The target is a bacterial DUF1905 domain-containing protein. Its binding site combines aromatic side chains on β-strands with neighbouring loops and charged residues.

Target sequence: MKNEGMKFEFSAKPYHYSATEGMVGWVFVSLPKEISIDIRNIFKCLEEGWGRLKVTAIIGNTQWQTAIWFDTKQDTYLLPLKAAVRKKECIELNKPLQVIVCV

Starting nanobody (VHH): EVKLVESGGGLVQPGGSLRLSCAASGFNFLTIFSGWYRQTPGKQRDLVADISLLGNLNYGDSVKGRFTISRDNTKNTVYLQMNSLKPEDTAVYYCARFVLSDDSYNDYWGQGTQVTVSS

Computed backbone of the complex, before any changes:
């Protein structure tokens, strides 16, 4: 029941990440640093280990339950974009995407 | 099925060193975080060190400067080098991985390896 929480809206460019050629990769967006810091200051007490925070994500007409992970060296949260959402919303890599995250 | 196996624990004198290894098998997933937790009897598990998806390293304050986490993605193995060990480091050390698979994410834990620093 997180879809009634505080909403954070931002624009980000999706990117593909794979640790090694031939390994499974995923598509992510990074939340802007300023928004990431705001979220962490407000919701730090709800973080699970590793800096994981459960969220509801909204892109276009699609809403889904997922999580964001905080990277302490970059001070940003990472949001994975699952394949079904990318297909439904025709998400393209390296193009600005409007995203809402509800915490 | 993902399986995590820790090794390298044991008994060591104060000031000594140990190297823990955590090998994963059955891996078809993207690892978001790899890391080490430790637990003493009657207490919750504390984060010791992690390595993030993008390769950034974090350490707990009590181990910073003494412990080093590293990984070898080709062997799907994560290491914890522990130097200048203190009696306070005595604990069971657990390897953990947070991974993405298909449309879900999962936490996997190893069985734990005992580290004892005698004093």
């Amino acid at each position: 029941m997180k879809n009634e929480g505080m909403k954070f809206e931002f624009s980000a460019k999706p990117y593909h990440y794979s640790a090694t050629e031939g390994m499974v990769g995923w598509v992510f967006v990074s939340l802007p640093k300023e928004i990431s810091i705001d979220i962490r200051n407000i919701f730090k007490c709800l973080e699970e280990g590793w800096g994981r925070l459960k969220v509801t994500a909204i892109i276009g007409n699609t809403q889904w339950q997922t999580a964001i992970w905080f990277d302490t060296k970059q001070d940003t949260y990472l949001l994975p974009l699952k394949a079904a959402v990318r297909k439904k919303e025709c998400i393209e890599l390296n193009k600005p995407l409007q995203v809402i995250v509800c915490v | 099925e993902v399986k995590l196996v820790e090794s390298g624990g044991g008994l060591v004198q104060p000031g000594g060193s140990l190297r823990l290894s955590c090998a994963a098998s059955g891996f078809n997933f993207l690892t978001i975080f790899s890391g080490w937790y430790r637990q003493t009897p009657g207490k919750q598990r504390d984060l010791v060190a992690d390595i993030s998806l993008l390769g950034n390293l974090n350490y707990g304050d009590s181990v910073k400067g003494r412990f080093t986490i590293s990984r070898d993605n080709t062997k799907n193995t994560v290491y914890l080098q522990m130097n200048s060990l203190k009696p306070e480091d005595t604990a069971v050390y657990y390897c953990a991985r947070f991974v993405l698979s298909d449309d879900s994410y999962n936490d996997y834990w190893g069985q734990g390896t005992q580290v004892t620093v005698s004093s």

Numbering is sequential along each chain, not by an antibody scheme, and all substitutions are in the binder. Structures and binding outcomes alike are computed, and none has been measured. Each candidate is built on and compared with the template, the best design so far.

Candidate 1 carries p.Leu30Phe and p.Ile32Met in CDR1, where Leu30 rests on target Trp26 and Ile32 on target Phe28. In this variant, the predicted interaction is strengthened, and it becomes the template. Phe30 covers target Gly25, Trp26 and Phe28, while Met32 spans Phe28 and Trp69. Broader coverage of these rings probably helps, although neither substitution can be credited alone.

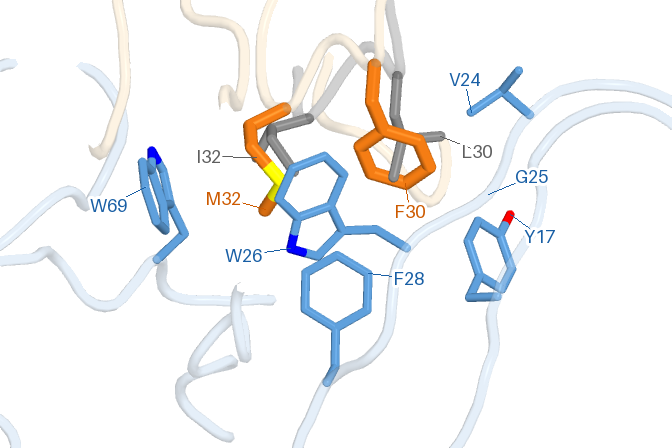
Substitutions p.Leu30Phe and p.Ile32Met, with old side chains gray, new ones orange, and target residues including Trp26, Phe28 and Trp69 blue. Here and below, any dashes link polar atoms that lie close in one sampled model; the text follows the consensus of the predictions, so the two can differ.

Candidate 2 combines p.Phe30Tyr with p.Ala96Val, p.Phe98Leu and p.Asp103Thr in CDR3. Phe30 covers target Gly25, Trp26 and Phe28, Phe98 meets target Trp50, and Ala96 and Asp103 graze target Trp50 and Lys82, respectively. The variant is predicted to be about as good a binder as the template, which is retained. Tyr30 moves to target Met23 and Val24, Val96 meets Trp50, and Leu98 meets Trp50 and Trp69. Gains and losses may cancel.

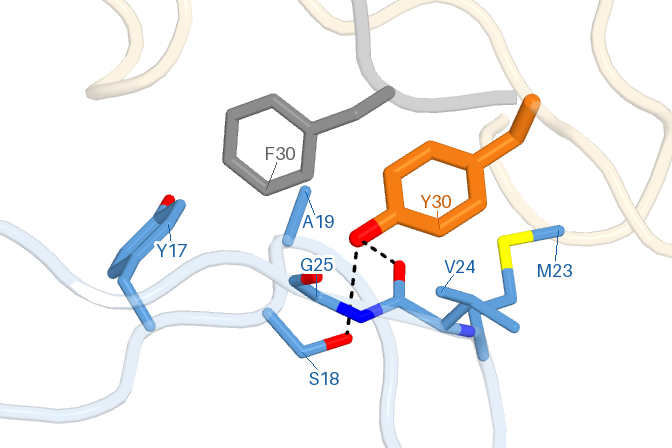
Substitution p.Phe30Tyr near target Met23 and Val24, with the old binder overlaid on the new pose.

Candidate 3 introduces p.Leu53Ile in CDR2 and p.Ser101Ile, p.Asp103Ile and p.Tyr105Pro in CDR3. Leu53 contacts target Tyr17 and Phe28, Ser101 and Asp103 are peripheral, and Tyr105 lies across target Arg52, Thr66, Ala67 and Trp69. For predicted binding, the set is very harmful. No reliable complex emerges. Losing the broad tyrosine contact is one plausible cause.

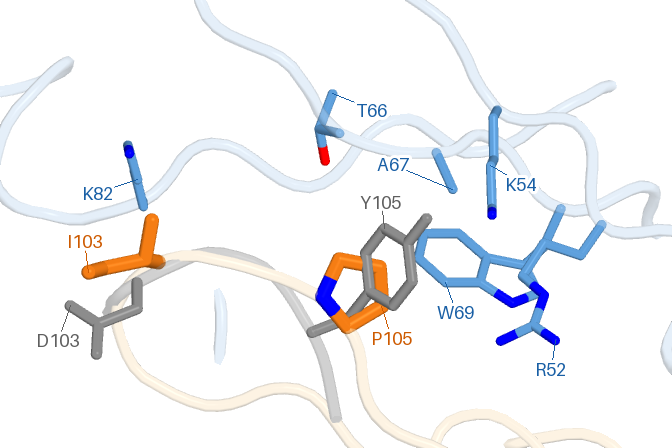
Substitutions p.Tyr105Pro and p.Asp103Ile with target Arg52, Trp69 and Lys82.

Candidate 4 makes p.Leu53Met, where leucine sits against target Tyr17 and Phe28. In this model, the binder appears no better or worse, and the template stands. Methionine keeps both contacts and adds a backbone hydrogen bond to Tyr17, suggesting that these similarly sized hydrophobic residues are interchangeable here.

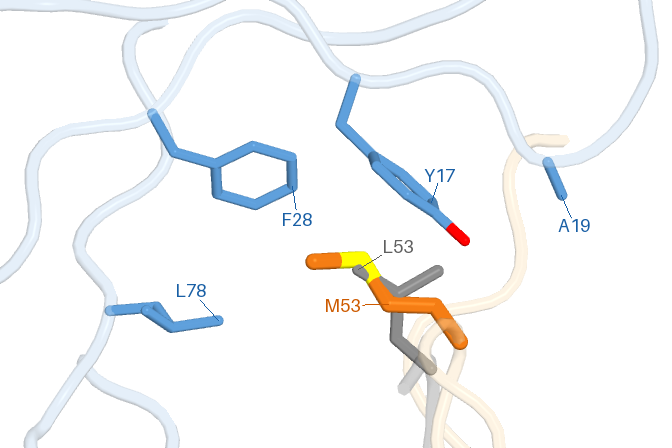
Substitution p.Leu53Met with target Tyr17 and Phe28.

Candidate 5 carries p.Leu100Tyr in CDR3, where leucine nestles among target Trp26, Phe28, Trp69 and Pro80. Relative to the template, predicted binding deteriorates sharply. The binder cannot be placed with confidence, perhaps because this hydrophobic pocket cannot accommodate a longer, rigid side chain with a polar tip.

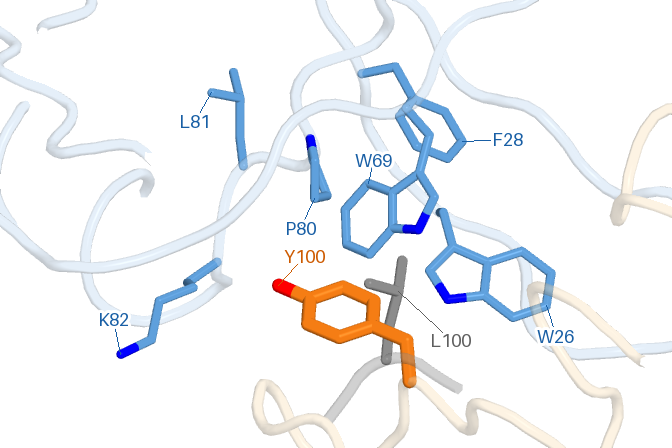
Substitution p.Leu100Tyr with target Trp26, Phe28, Trp69 and Pro80.

Candidate 6 combines p.Asn28Met, p.Met32Trp, p.Gly55Trp and p.Asp103Tyr. Binder Asn28 has no stable partner, Met32 contacts target Phe28 and Trp69, and Gly55 and Asp103 skim target Lys73 and Lys82, respectively. The modelled interaction is weakened. Trp55 hydrogen-bonds to the backbone of target Ala19, but Trp32 only grazes target Met23, and binder Phe30 loses its packing. The added bulk may unseat CDR1.

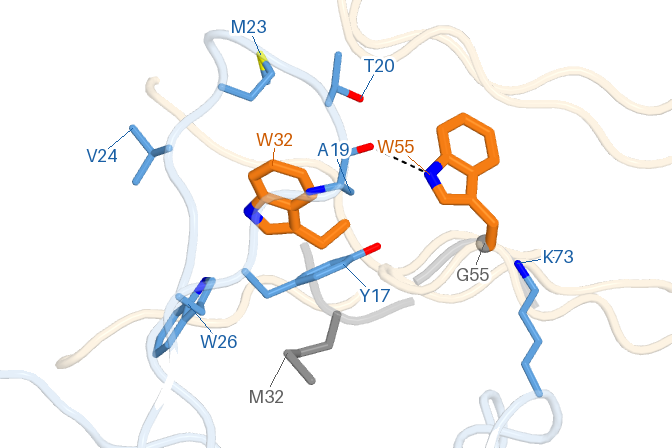
Substitutions p.Met32Trp and p.Gly55Trp near target Ala19 and Met23, with the old binder overlaid on the new pose.

Candidate 7 pairs p.Met32Trp with p.Asp50Tyr in CDR2. Met32 lies on target Phe28 and Trp69, and Asp50 on target Trp50. The variant is predicted to be a worse binder than the template. Trp32 trades target Phe28 for Pro80, and Tyr50 still meets target Trp50, which binder Phe33 no longer reaches. Either larger ring could be crowding the interface.

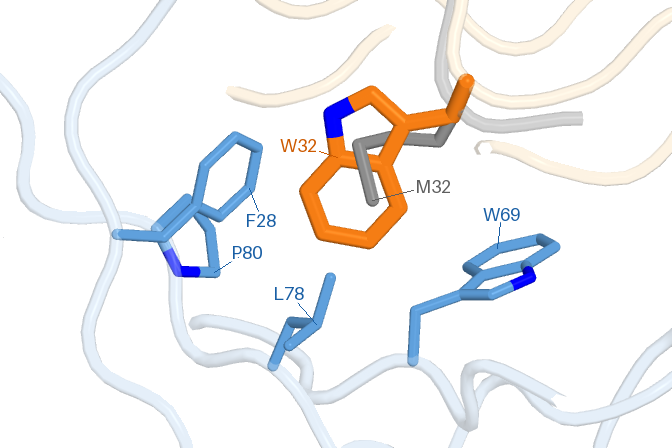
Substitution p.Met32Trp with target Phe28, Trp69 and Pro80.

Candidate 8 makes p.Phe33Pro in CDR1, replacing a ring that bridges target Trp50 and Trp69. For computed binding, the substitution is harmful. No dependable binding geometry is found. Proline removes the aromatic surface and restricts the backbone, and either effect may matter.

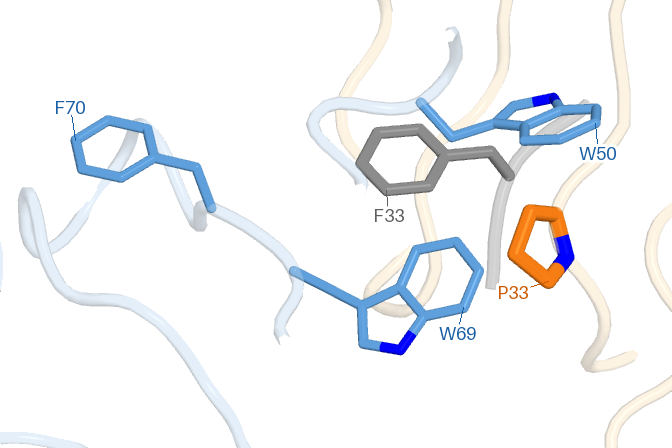
Substitution p.Phe33Pro with target Trp50 and Trp69.

Candidate 9 carries p.Leu54Phe in CDR2, where leucine touches target Tyr17 and Asp71. In this model, the binder appears far better at binding, and the candidate becomes the template. Phe54 contacts target Tyr17, Phe28, Trp69 and Leu78 and forms a backbone hydrogen bond to Lys73. Binder Ser34 and Asp50 also gain hydrogen bonds to target Trp50. The ring probably fills an aromatic hollow that leucine only borders.

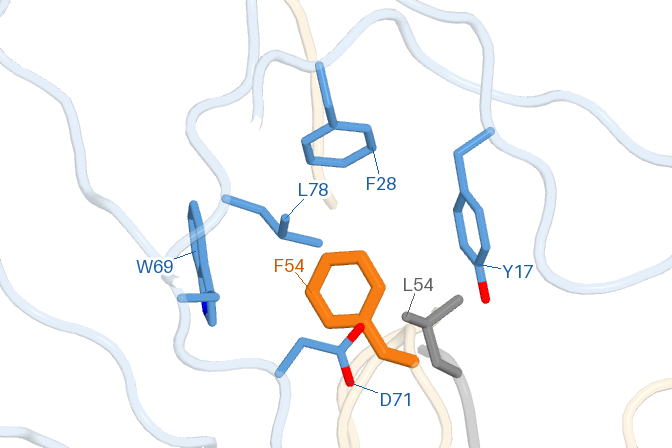
Substitution p.Leu54Phe with target Tyr17, Phe28, Trp69 and Leu78.

Candidate 10 introduces p.Ser34Val in CDR1, where serine makes a backbone hydrogen bond to target Trp50. Relative to the template, predicted binding deteriorates. That bond survives, but binder Leu53 loses target Tyr17 and binder Leu100 loses target Phe28, so the branched side chain may act indirectly by shifting the loops.

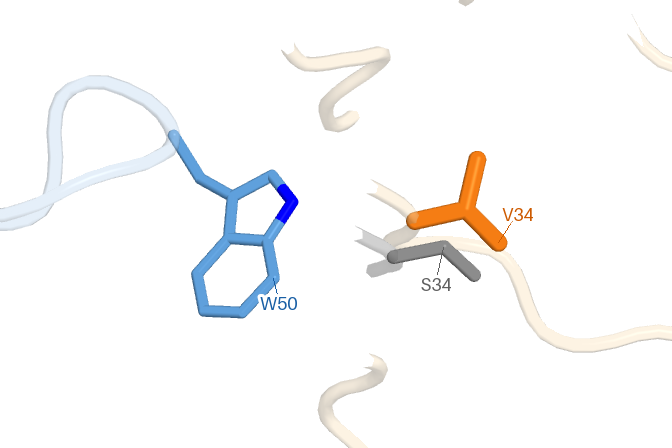
Substitution p.Ser34Val with target Trp50.

Candidate 11 makes p.Asn56Ser in CDR2, where asparagine hydrogen-bonds to target Asp71 and Thr72. In this variant, the predicted interaction is weakened. Serine only brushes target Asp71, Thr72 and Lys73, suggesting that in this setting the shorter side chain fails to replace the amide's bonds.

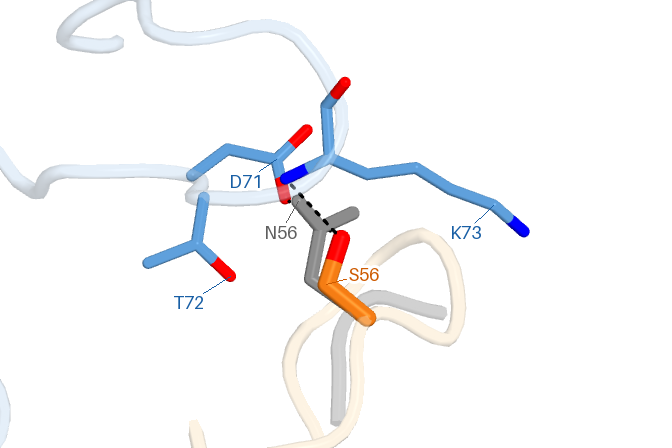
Substitution p.Asn56Ser near target Asp71, Thr72 and Lys73, with the old binder overlaid on the new pose.

Candidate 12 pairs p.Asp50Val with p.Asp102Tyr. Binder Asp50 touches target Trp50 and bonds to its backbone, while Asp102 in CDR3 touches target Lys82 and Ala83 and bonds to the latter's backbone. The variant is expected to bind less well than the template. The binder shifts, Val50 retains only packing, and Tyr102 scarcely reaches Lys82. Losing either aspartate's hydrogen bond could be responsible.

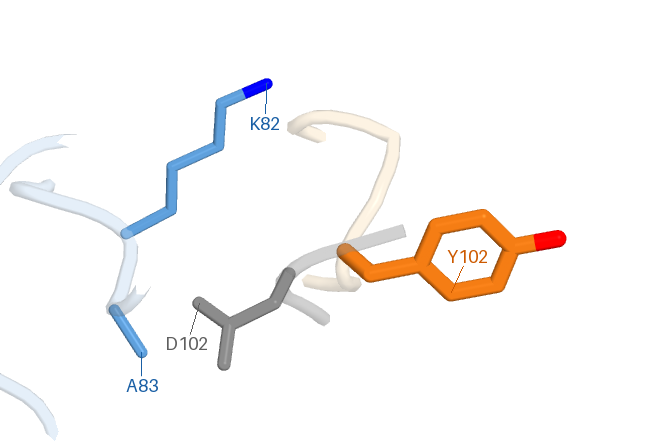
Substitution p.Asp102Tyr with target Lys82 and Ala83.

Candidate 13 carries p.Phe98Glu, replacing a ring set against target Trp50 and Trp69. For predicted binding, the substitution is harmful. Glutamate nevertheless forms a salt bridge with target Arg52 and a hydrogen bond to Trp69. These may not repay the cost of stripping water from a charge between tryptophans, and binder Ser34 and Asp50 also lose their bonds to target Trp50.

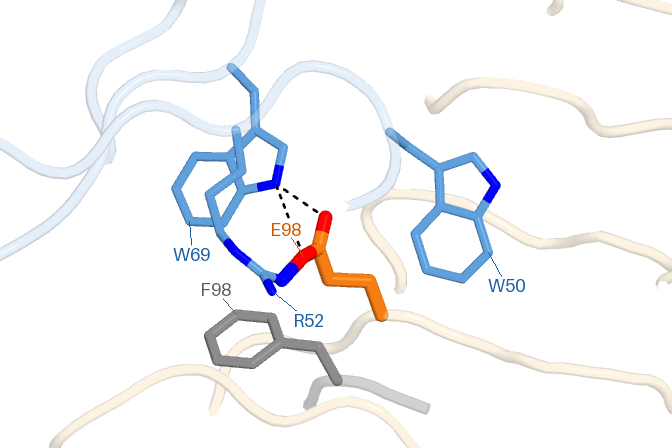
Substitution p.Phe98Glu with target Trp50, Arg52 and Trp69.

Candidate 14 repeats p.Leu53Met, now beside binder Phe54, with leucine still on target Tyr17 and Phe28. In this model, binding appears neither better nor worse, and the template is kept. Methionine makes the same contacts, again consistent with an equivalent hydrophobic fit.

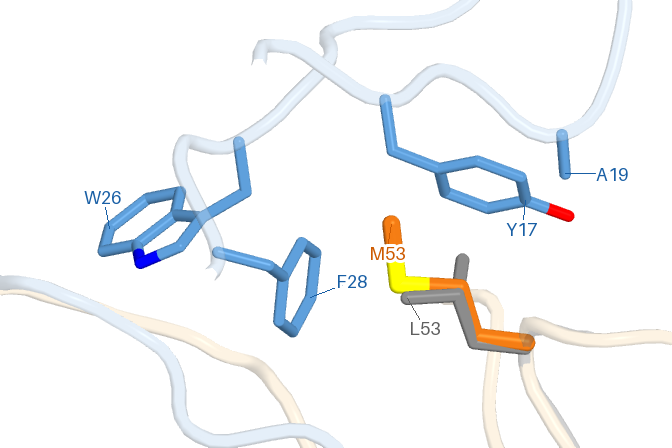
Substitution p.Leu53Met with target Tyr17, Trp26 and Phe28.

Candidate 15 combines p.Met32Phe, p.Gly35Glu, p.Leu53Tyr and p.Asn56Thr. In the template, Met32 contacts target Trp26, Gly35 skims target Trp50, Leu53 meets target Tyr17 and Phe28, and Asn56 bonds to target Asp71 and Thr72. Predicted binding deteriorates greatly. No trustworthy arrangement is obtained, so the effects of larger rings, a new charge and a lost amide cannot be separated.

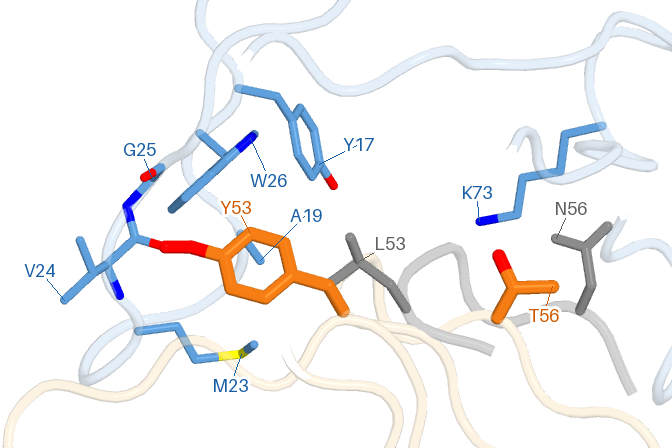
Substitutions p.Leu53Tyr and p.Asn56Thr with target Tyr17, Trp26 and Lys73.

Candidate 16 introduces p.Phe30Thr, p.Phe33Val, p.Gly35Arg and p.Asp50Phe. Phe30 touches target Met23 and the other three border target Trp50, with Phe33 also reaching Trp69. The modelled interaction is severely weakened. Thr30 hydrogen-bonds to target Trp26 and the others still contact Trp50, but binder positions 34 and 50 lose their hydrogen bonds to it. Smaller CDR1 side chains at 30 and 33, or crowding around that tryptophan, may contribute.

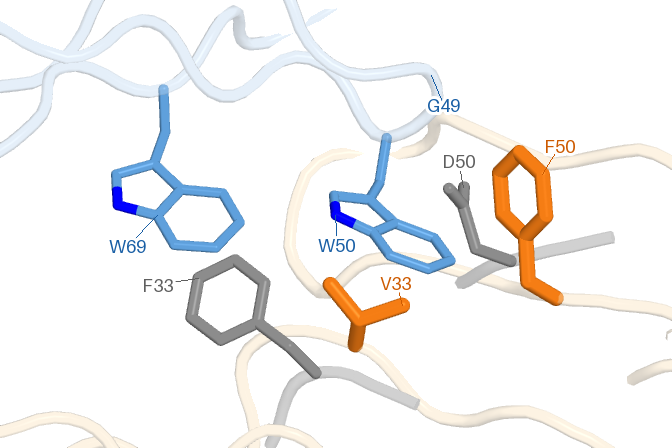
Substitutions p.Asp50Phe and p.Phe33Val with target Gly49, Trp50 and Trp69.

Candidate 17 combines p.Leu53Met, p.Asn56Ser, p.Leu57Glu and p.Phe98Ala. Leu53 meets target Tyr17 and Phe28, Asn56 bonds to target Asp71 and Thr72, Leu57 has no lasting contact, and Phe98 lies on target Trp50 and Trp69. The variant is predicted to be a better binder than the template and replaces it. Met53 adds target Leu78 and a backbone hydrogen bond to Tyr17, while Ser56 bonds to target Asp71 and the Lys73 backbone. Glu57 grazes target Thr72, and Ala98 keeps both tryptophan contacts. Since p.Leu53Met alone is neutral and p.Asn56Ser alone unfavourable, the gain presumably depends on the other substitutions or on the combination.

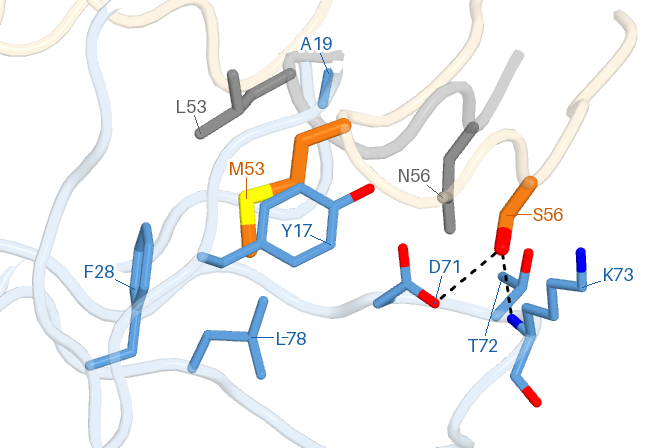
Substitutions p.Asn56Ser and p.Leu53Met with target Tyr17, Asp71, Lys73 and Leu78.

Candidate 18 makes p.Ala96Gly at the base of CDR3, where alanine abuts target Trp50. For predicted binding, the substitution is beneficial, and it enters the template. Glycine hardly contacts Trp50, but the binder's framework Trp109 now does. Removing the methyl group may let the two rings meet.

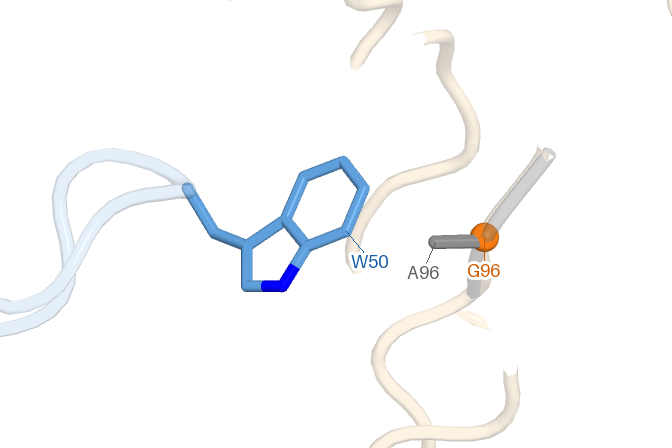
Substitution p.Ala96Gly with target Trp50.

Candidate 19 carries p.Ser56Asn, p.Gly96Trp, p.Tyr105Ile and p.Asp107Tyr. Ser56 bonds to target Asp71 and Lys73, Gly96 skims target Trp50, Tyr105 covers target Arg52, Ala67 and Trp69, and Asp107 forms a salt bridge with that arginine. In this model, the binder appears far worse at binding. Asn56 bonds to target Thr72, Ile105 keeps only target Trp69, and Trp96 and Tyr107 find no steady partner. Releasing Arg52 is a likely contributor, although no substitution is isolated.

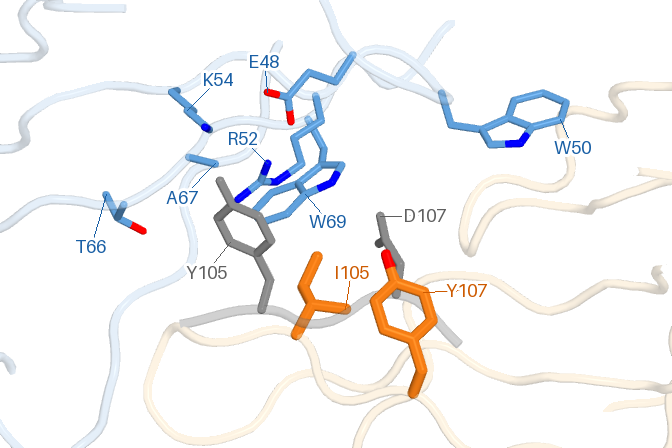
Substitutions p.Tyr105Ile and p.Asp107Tyr with target Arg52, Ala67 and Trp69.

The best design overall is candidate 18, which has a confidently modelled interface and is predicted to bind far better than the starting nanobody. It carries p.Leu30Phe, p.Ile32Met, p.Leu53Met, p.Leu54Phe, p.Asn56Ser, p.Leu57Glu, p.Ala96Gly and p.Phe98Ala.

Final sequence: EVKLVESGGGLVQPGGSLRLSCAASGFNFFTMFSGWYRQTPGKQRDLVADISMFGSENYGDSVKGRFTISRDNTKNTVYLQMNSLKPEDTAVYYCGRAVLSDDSYNDYWGQGTQVTVSS

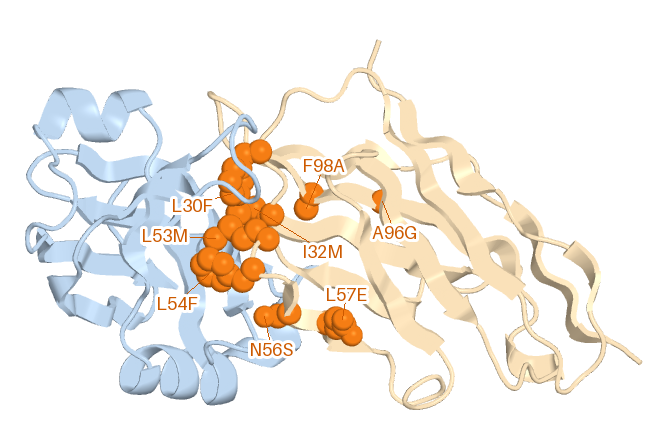
The final complex, with the target pale blue, the binder pale orange, and side chains differing from the start as orange spheres.

The predictions favour well-fitted hydrophobic coverage of target Tyr17, Trp26, Phe28, Trp69 and Leu78. On the binder, this means phenylalanine at 54, the clearest single gain, together with the Phe30 and Met32 pair, leucine or methionine at 53, and leucine at 100. Around target Trp50, they favour binder Phe33 and Ser34, and a glycine at 96 that seems to admit Trp109. Position 98 accepts leucine or alanine, at least alongside other substitutions. At the polar margin, the best design offers hydrogen bonds from Ser52, Ser56 and Asn58 to target residues 71–73, and holds target Arg52 with Tyr105 and Asp107.

The predictions disfavour proline at binder position 33, valine at 34, glutamate at 98, tyrosine at 100, and serine at 56 when introduced alone. On the weaker evidence of combined substitutions, they also argue against aromatic residues at 32 and against replacing Asp50 or Tyr105.